# Nanobody substitutions at a strand-and-loop surface of a DUF45 protein

A phenylalanine, flanked on its strand by a second one and bordered by charged side chains and loops, marked the site studied here. The target was a DUF45 domain-containing protein from Desulfatirhabdium butyrativorans, and the binder was a nanobody. All structures and binding effects were inferred by computation, not observed.

Target sequence: MNTFSSDQLTIVREAASMAEELVHEHHRLSGASGKMPRYDLRTLAELQPHEIADGPLAQVIRYEARPTSRMLGSATFDFYTICLQDHRILEVMKEHPQMKLFPFILYLVVHELIHIARFGKFLQYYEAGEEKRLAEEKRVHEITRTILDRLRLEGLSEILAFSDRLLLSIDQLAVTQKPS

Starting nanobody: QVQLVESGGGSVQAGGSLRLSCAASGNTRRIIIMGWFRQAPGKEREGVAALLTFDDDAYYADSVKGRFTVSLDNAKNTVYLQMNSLKPEDTALYYCAAEVYKRTSSKDTIEFTEYWGQGTQVTVSA

Predicted starting complex, target first:
């Protein structure tokens, strides 16, 4: 499977940093508490076998973290991994040369961060069936567009047009433990 | 890959205050937990205070609740320990510690790597 090159990883990190800033600002302006769940972004070379998928462009996995620090006792917290599927992303870019890496990763990371922020709703809709899952994907896409439409970024319109057509195939959400 | 440098230790009379600082450098993006431990002579090292870097939830040992406050300046990657109403039993070598996200395991767990500072001495005289 093809992985991002060193130069591409630099672009990915820059796009992810911008995505974090945009989502944080959106979260603050919407009157939320201002705290986002903890997450890490990983690319294919960093993924474990269960974090790799051939369908979606990205996958969000929720882990229950149990820190080793005795000061926290038995406390746990949610930790999310955004698992970028380099091989799928690169395949789409090969098939659609107008899709540039920076705006593509920017869209994907914003999209996945909105899923993380809304993870409780995802779990409710996931159990309710496919129709509810599609409605949530549409809602996340709409929020993603709201955040990104303010930008005058070269190549972004091509990404948004592509994502409008492929809502359910963009990502896959997974939970390593049953939701409570 | 992460270096922790403490400062602010010293001697103070009982009832006094001190503020410890711990500056983190290196690959600080994945620091998840920062906190303070202490070790008095002849005793085991014990946790004093800690916080999660992403939501500022703070945890304290019972012996310091209400007197000590841990806080974080994310812009400077610096954790502080404000110590008020100090007692002679607070005399110890104080260590800064960080837990850094390393990777997901093959199961439902997260692996952490611990980093420690060199320690800063706090002495509280009667």
């Amino acid at each position: 499977m093809n992985t991002f090159s060193s130069d591409q990883l630099t672009i990915v990190r820059e796009a992810a940093s911008m995505a974090e800033e945009l989502v944080h600002e959106h979260h603050r302006l919407s009157g939320a508490s201002g705290k986002m769940p903890r997450y890490d972004l990983r690319t294919l070379a960093e993924l474990q076998p269960h974090e790799i998928a051939d369908g979606p462009l990205a996958q969000v996995i929720r882990y229950e973290a149990r820190p080793t620090s005795r000061m926290l006792g038995s406390a746990t917290f949610d930790f999310y991994t955004i698992c970028l599927q380099d091989h799928r992303i690169l395949e789409v870019m090969k098939e659609h040369p107008q899709m540039k890496l920076f705006p593509f990763i920017l869209y994907l990371v914003v999209h996945e961060l909105i899923h993380i922020a809304r993870f409780g709703k995802f779990l409710q809709y996931y159990e309710a069936g496919e129709e509810k899952r599609l409605a949530e994907e549409k809602r996340v896409h709409e929020i993603t567009r709201t955040i990104l439409d303010r930008l005058r970024l070269e190549g972004l319109s091509e990404i948004l047009a592509f994502s409008d057509r492929l809502l359910l195939s963009i990502d896959q959400l997974a939970v390593t433990q049953k939701p409570s | 890959q992460v270096q922790l440098v403490e400062s602010g230790g010293g001697s103070v009379q009982a009832g006094g205050s001190l503020r410890l600082s711990c500056a983190a450098s290196g690959n600080t993006r994945r620091i998840i937990i920062m906190g303070w431990f202490r070790q008095a002579p002849g005793k085991e090292r014990e946790g004093v205070a800690a916080l999660l870097t992403f939501d500022d939830d703070a945890y304290y040992a019972d012996s310091v609740k209400g007197r000590f406050t841990v806080s974080l300046d994310n812009a400077k990657n610096t954790v502080y320990l404000q110590m008020n109403s100090l007692k002679p039993e607070d005399t110890a070598l104080y260590y800064c510690a960080a837990e850094v996200y390393k990777r997901t395991s093959s199961k439902d767990t997260i692996e952490f790597t611990e980093y420690w500072g060199q320690g800063t001495q706090v002495t509280v005289s009667a």

Numbering is sequential along each chain, without an antibody scheme. Substitutions always refer to the binder, and the residues it contacted belong to the target.

## 1. Design at positions 52, 99 and 108

The substitutions were L to V at position 52, E to L at 99 and D to G at 108. The leucine had rested on target F77, the glutamate had hydrogen-bonded to T68 and S69, and the aspartate had grazed Y63, E64, T176 and Q177. Predicted engagement fell below that of the starting design, which remained the running best. No reliable pose emerged. A leucine side chain cannot accept hydrogen bonds, which may have contributed.

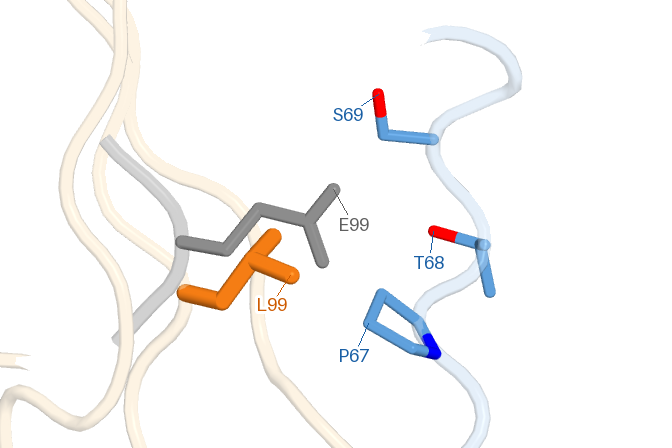
E to L at position 99 near target P67, T68 and S69, with the old side chain gray, the new one orange and the target blue. These views use one predicted model apiece and draw its polar contacts as dashes; the discussion ignores those that don't recur across predictions.

## 2. Design at positions 30, 110 and 112

This design combined R to L at position 30, I to V at 110 and F to L at 112. The arginine had formed salt bridges with target D40 and E46. The isoleucine had contacted Y63, A65 and F79, and the phenylalanine A65, P67 and F77. The predicted outcome was essentially no change, and nothing was carried forward. All three lost side-chain contacts, but binder R29 now paired with D40 and new backbone bonds reached E64, perhaps compensating.

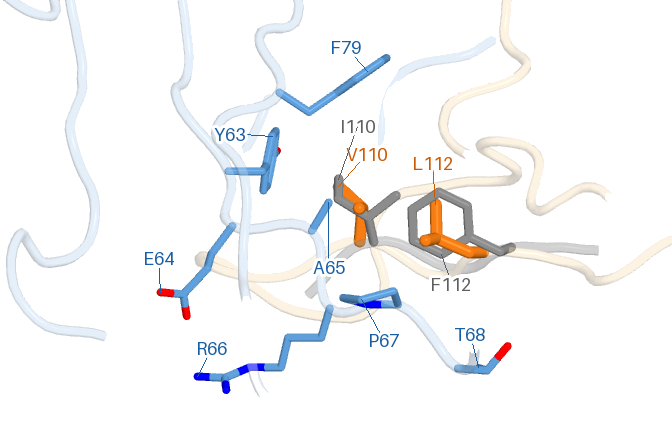
I to V at 110 and F to L at 112 near target Y63, A65, P67 and F79.

## 3. Design at positions 30, 55, 103 and 110

The substitutions were R to Y at position 30, D to W at 55, R to K at 103 and I to R at 110. The originals had, respectively, paired with target D40 and E46, touched K35, brushed R42 and Q48, and lain against Y63, A65 and F79. Following these changes, predicted binding was reduced, and they were discarded. The complex could not be modelled confidently. A charge on the hydrophobic patch beneath position 110 was one plausible cause.

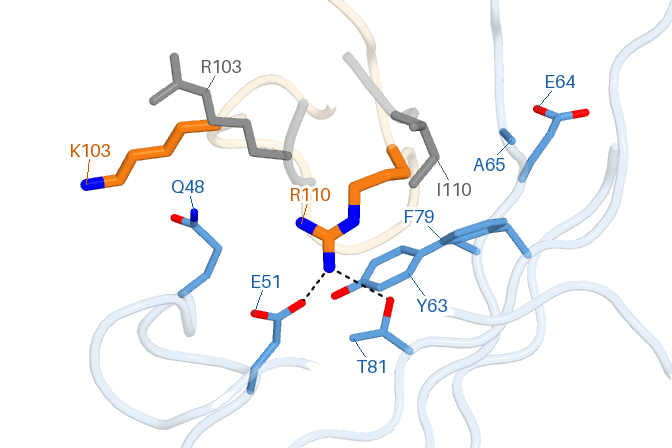
I to R at 110 and R to K at 103 near target Q48, Y63, A65 and F79.

## 4. Design at position 108

D to G at position 108, in CDR3, removed an aspartate lying loosely beside target Y63, E64, T176 and Q177. It appeared to boost predicted binding and gave a new running best. The glycine only skimmed Y63 and E64, so added contact did not explain the gain. Less repulsion from E64, or a freer backbone, might have. By inference, the first design had suffered from its other substitutions.

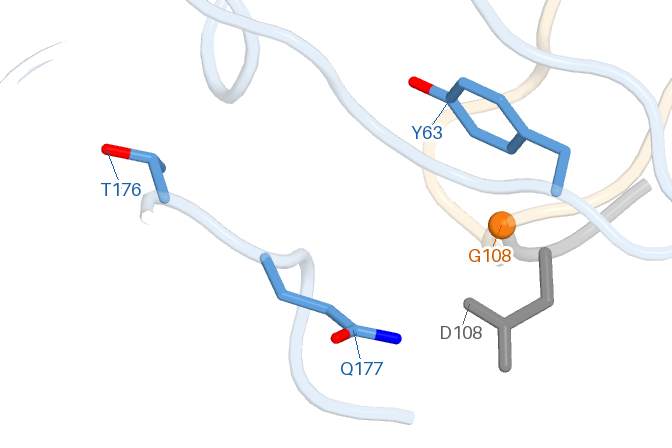
D to G at 108 near target Y63, T176 and Q177.

## 5. Design at positions 33, 103 and 104

I to L at position 33 accompanied R to E at 103 and T to D at 104. The isoleucine had met target P67 and L72, and the arginine had grazed R42 and Q48. The threonine had touched Y63 and hydrogen-bonded to Q48 and E51. The expected effect on affinity was detrimental, so the running best stood. The pose was uncertain, although new acidic groups near E51 could have been repelled.

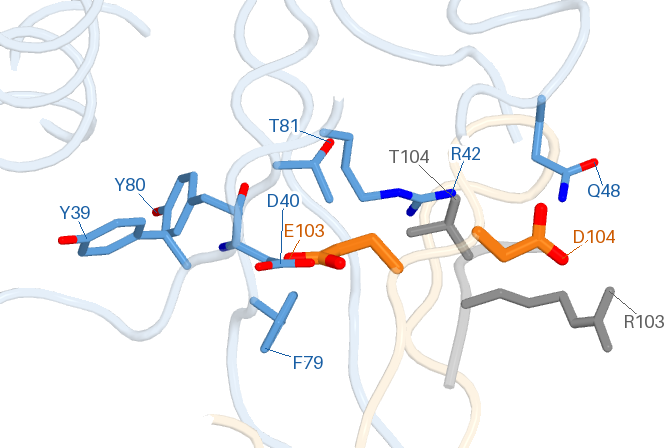
T to D at 104 and R to E at 103, laid onto the earlier pose, near target D40, R42 and Q48.

## 6. Design at position 105

S to T at position 105 enlarged a residue in slight contact with target H50 and Y63. Predicted engagement was comparable to the running best, and serine was kept. The threonine remained equally peripheral, probably leaving its extra methyl group little to do.

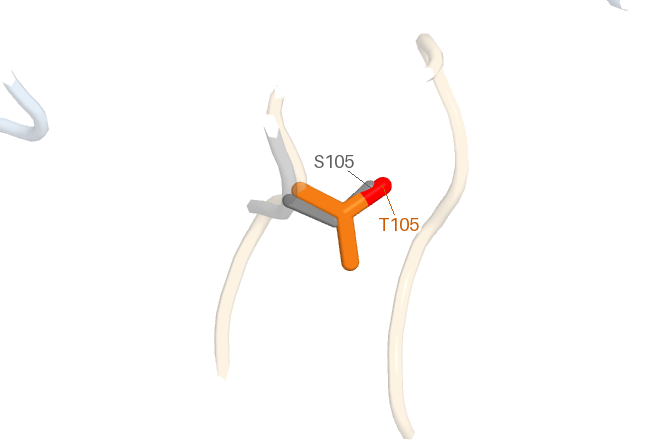
S to T at 105, with no target residue close enough to draw.

## 7. Design at positions 54, 103 and 110

The substitutions were F to W at position 54, R to Y at 103 and I to L at 110. The phenylalanine had rested on target R38 and F77, the arginine had brushed R42 and Q48, and the isoleucine had covered Y63, A65 and F79. The predicted outcome was an improvement, and all three entered the running best. The tryptophan lay against R38, the tyrosine grazed Q48, and the leucine retained A65 and F79 while bonding to the E64 backbone. Removing a positive charge near R42 may have helped, but no substitution was isolated.

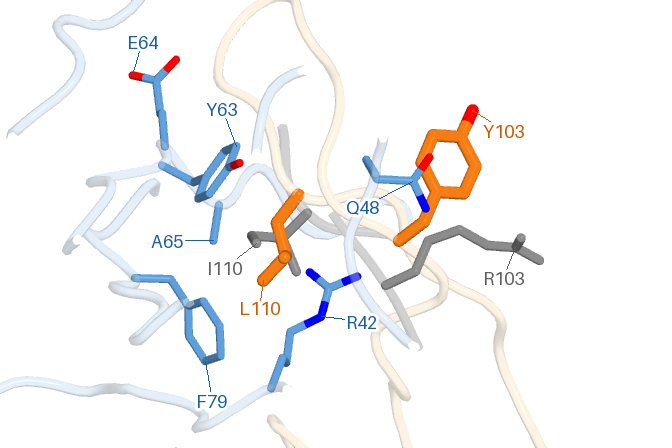
I to L at 110 and R to Y at 103 near target R42, Q48, A65 and F79.

## 8. Design at position 110

L to Y at position 110 replaced the leucine that contacted target A65 and F79 and shared a backbone bond with E64. Predicted binding was greatly reduced, and leucine stayed. No dependable pose was found. The space over the strands probably suited a compact aliphatic group better than a long, polar-tipped ring.

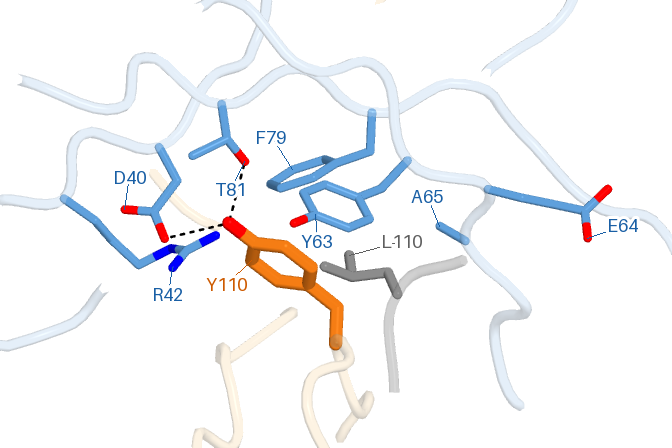
L to Y at 110 near target Y63, E64, A65 and F79.

## 9. Design at position 33

I to L at position 33, in CDR1, altered a side chain nestled against target P67, L72 and F77. It appeared to compromise predicted binding and was dropped. The leucine reached only L72. Because the two residues are isomers, the loss suggested that branching near the backbone mattered for fit.

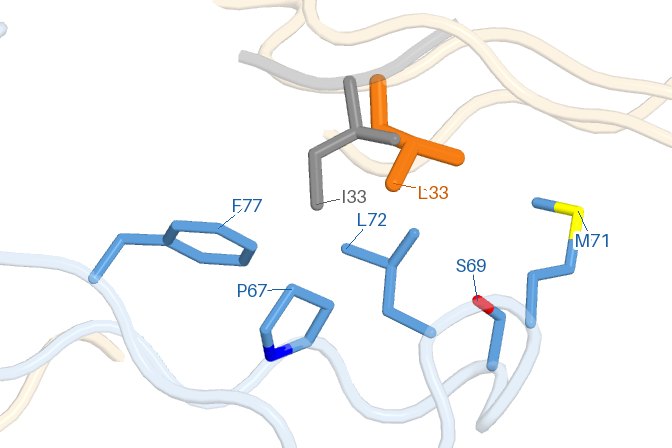
I to L at 33 near target P67, L72 and F77.

## 10. Design at positions 52, 101, 104 and 107

This design combined L to Q at position 52, Y to W at 101, T to M at 104 and K to F at 107. The originals had touched, respectively, target F77; D40 and F79; R42, E51 and Y63; and, faintly, P179. The expected effect on affinity was strongly detrimental, and none was retained. Without a credible pose, polarity against F77, crowding near F79 and lost threonine hydrogen bonds all remained possible causes.

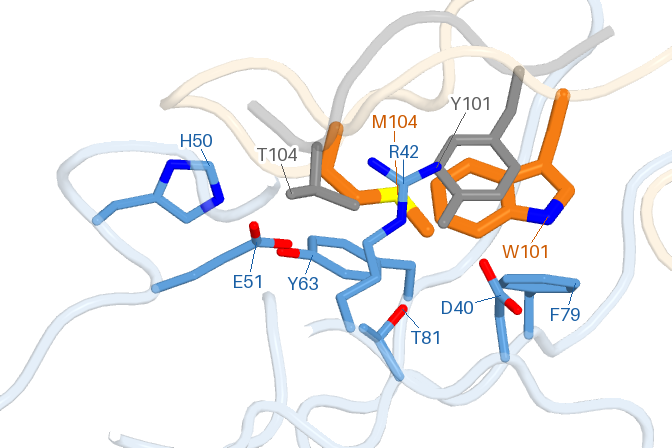
T to M at 104 and Y to W at 101 near target D40, R42, E51 and F79.

## 11. Design at positions 34, 105, 106 and 108

The substitutions were M to L at position 34, S to A at 105, S to M at 106 and G to E at 108. The methionine had made no lasting contact, both serines had met target H50, and the glycine had bonded to the E64 backbone. Predicted engagement fell far below the running best, which was unchanged. The glutamate kept that bond and reached T176, but the H50 contacts weakened and binder T104 lost R42, E51 and Y63. Returning an acid beside E64 may have displaced the loop.

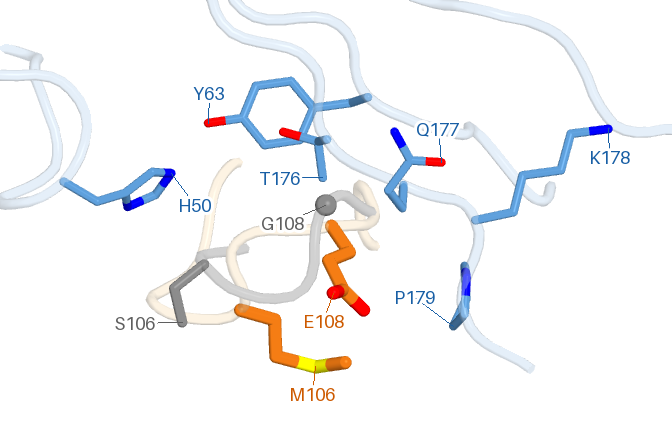
G to E at 108 and S to M at 106 near target H50, Y63 and T176.

## 12. Design at positions 32, 105 and 109

I to R at position 32 accompanied S to G at 105 and T to R at 109. The isoleucine had lain on target F77 and F79, the serine had bonded to H50, and the threonine had skimmed Y63 and E64. The predicted outcome was a loss, and the set was discarded. Binder R32 paired with D40 but approached the like-charged R42, G105 lost contact, and R109 bonded to S180. These polar gains probably did not repay uncovering the two phenylalanines.

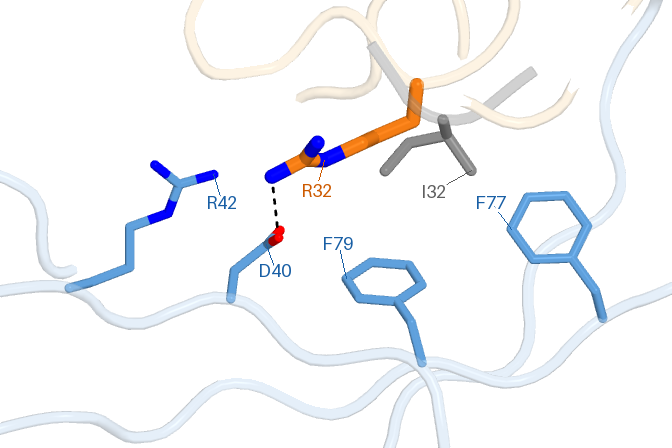
I to R at 32 near target D40, R42, F77 and F79.

## 13. Design at positions 104, 106 and 110

The substitutions were T to R at position 104, S to M at 106 and L to V at 110. The threonine had bonded to target R42 and E51, the serine had touched H50, and the leucine had rested on A65 and F79. Predicted binding was reduced, leaving the running best in place. The methionine and valine preserved their predecessors' contacts. The arginine gained a salt bridge to E51 but sat near R42, while binder R29 lost its bridges to D40 and E46, possibly outweighing that gain.

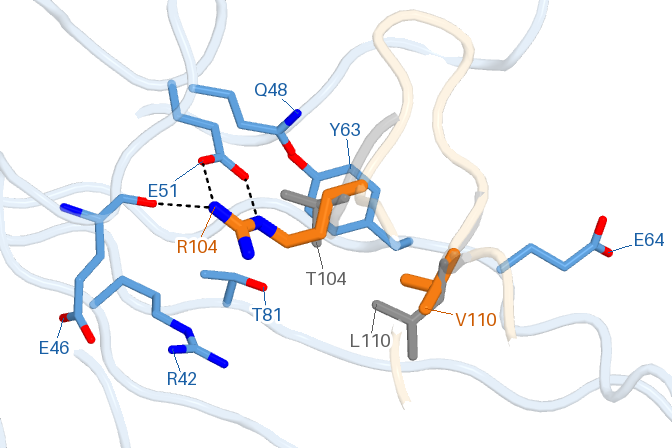
T to R at 104 and L to V at 110 near target R42, E46, E51 and Y63.

## 14. Design at positions 55, 59, 101 and 106

This design combined D to Q at position 55, Y to F at 59, Y to P at 101 and S to K at 106. The originals had contacted, respectively, target K35; L72; D40 and F79; and H50. The set appeared to boost predicted binding and became the running best. The phenylalanine kept L72 and the proline F79, whereas the glutamine only grazed K35 and the lysine approached the like-charged R66. Binder R30 gained a salt bridge to D40 and a bond to the L41 backbone. The smaller proline may have made room for it, although this was not tested alone.

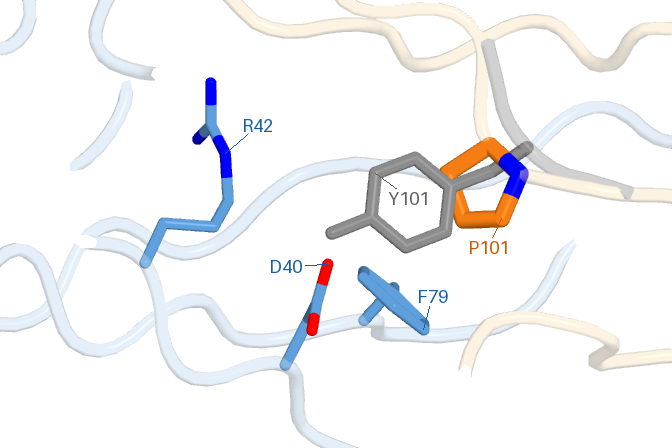
Y to P at 101 near target D40, R42 and F79.

## 15. Design at positions 30, 54, 108 and 110

R to N at position 30 accompanied three reversions: W to F at 54, G to D at 108 and L to I at 110. The arginine had engaged target D40, L41 and E46, and the tryptophan R38 and F77. The glycine and leucine had bonded to the E64 backbone, with the leucine also meeting Y63, R66 and F79. The expected effect on affinity was detrimental, and none was adopted. The backbone bonds survived, but the asparagine merely brushed D40 and the phenylalanine missed F77. Those losses, or the restored acid, could have been responsible.

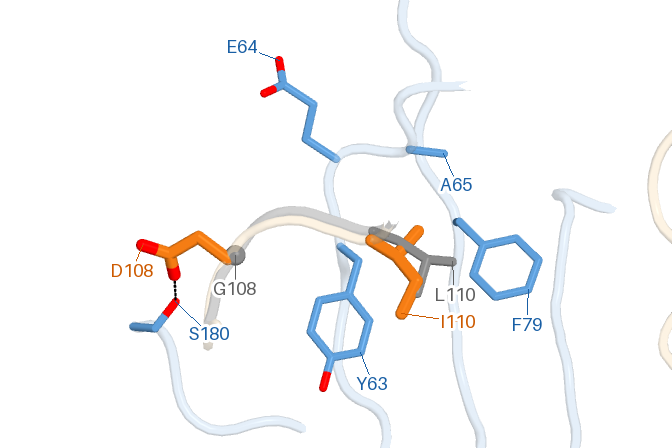
L to I at 110 and G to D at 108 near target Y63, E64, A65 and F79.

## 16. Design at positions 54, 101, 105 and 107

The substitutions were W to D at position 54, P to R at 101, S to L at 105 and K to N at 107. The tryptophan had covered target R38 and F77 and the proline F79, while the serine had grazed Q48 and H50 and the lysine had rested on H50. Predicted engagement dropped far below the running best, and the set was rejected. No trustworthy pose resulted. Charges placed against both target phenylalanines were a plausible cause.

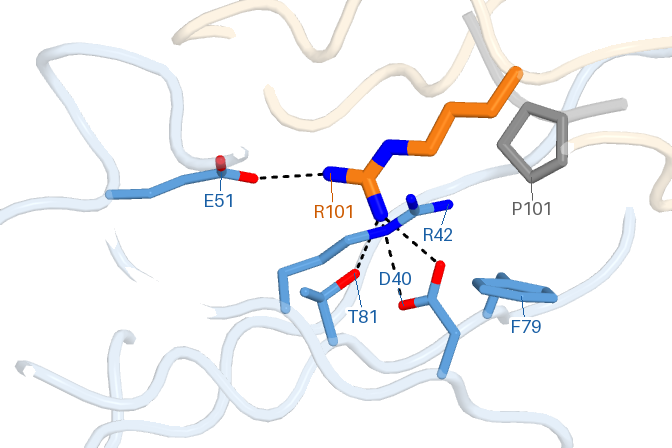
P to R at 101 near target D40, R42 and F79.

## What the predictions favored

Design 14 was the best overall, with a confidently modelled interface and far better predicted binding than the start.

Its sequence: QVQLVESGGGSVQAGGSLRLSCAASGNTRRIIIMGWFRQAPGKEREGVAALLTWQDDAFYADSVKGRFTVSLDNAKNTVYLQMNSLKPEDTALYYCAAEVPKYTSKKGTLEFTEYWGQGTQVTVSA

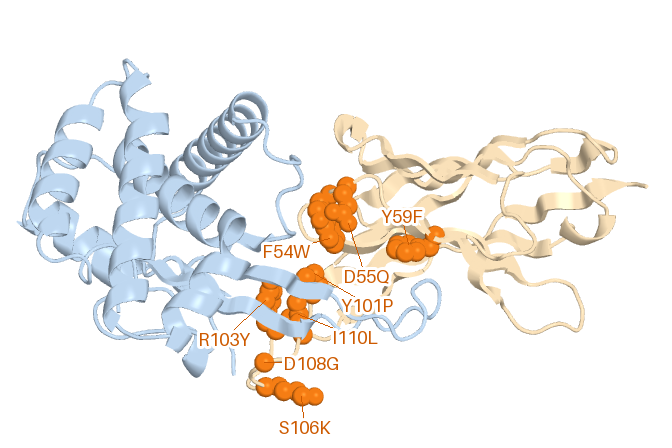
The whole final complex, with the target pale blue, the binder pale orange and side chains differing from the start as orange spheres.

The predictions favored hydrophobic cover for target F77 and F79, supplied by binder I32, I33, L52, W54, P101 and L110. Binder A50, F59 and F112 extended it over target M71, L72 and P67. Single substitutions gave the clearest guidance: isoleucine over leucine at position 33, leucine over tyrosine at 110, and glycine over aspartate at 108.

Polar contacts framed this core. Binder E99 and E114 bonded to the target loop around T68, the backbone at 108 and 110 paired with target E64, and binder Y103 bonded to target D40. Binder R30 bridged target D40 and E46, although an earlier design had tolerated its loss.

On the weaker evidence of combined substitutions, the predictions argued against charged or polar groups facing the two phenylalanines, large side chains at position 101, and replacing binder T104 with a charged or longer residue.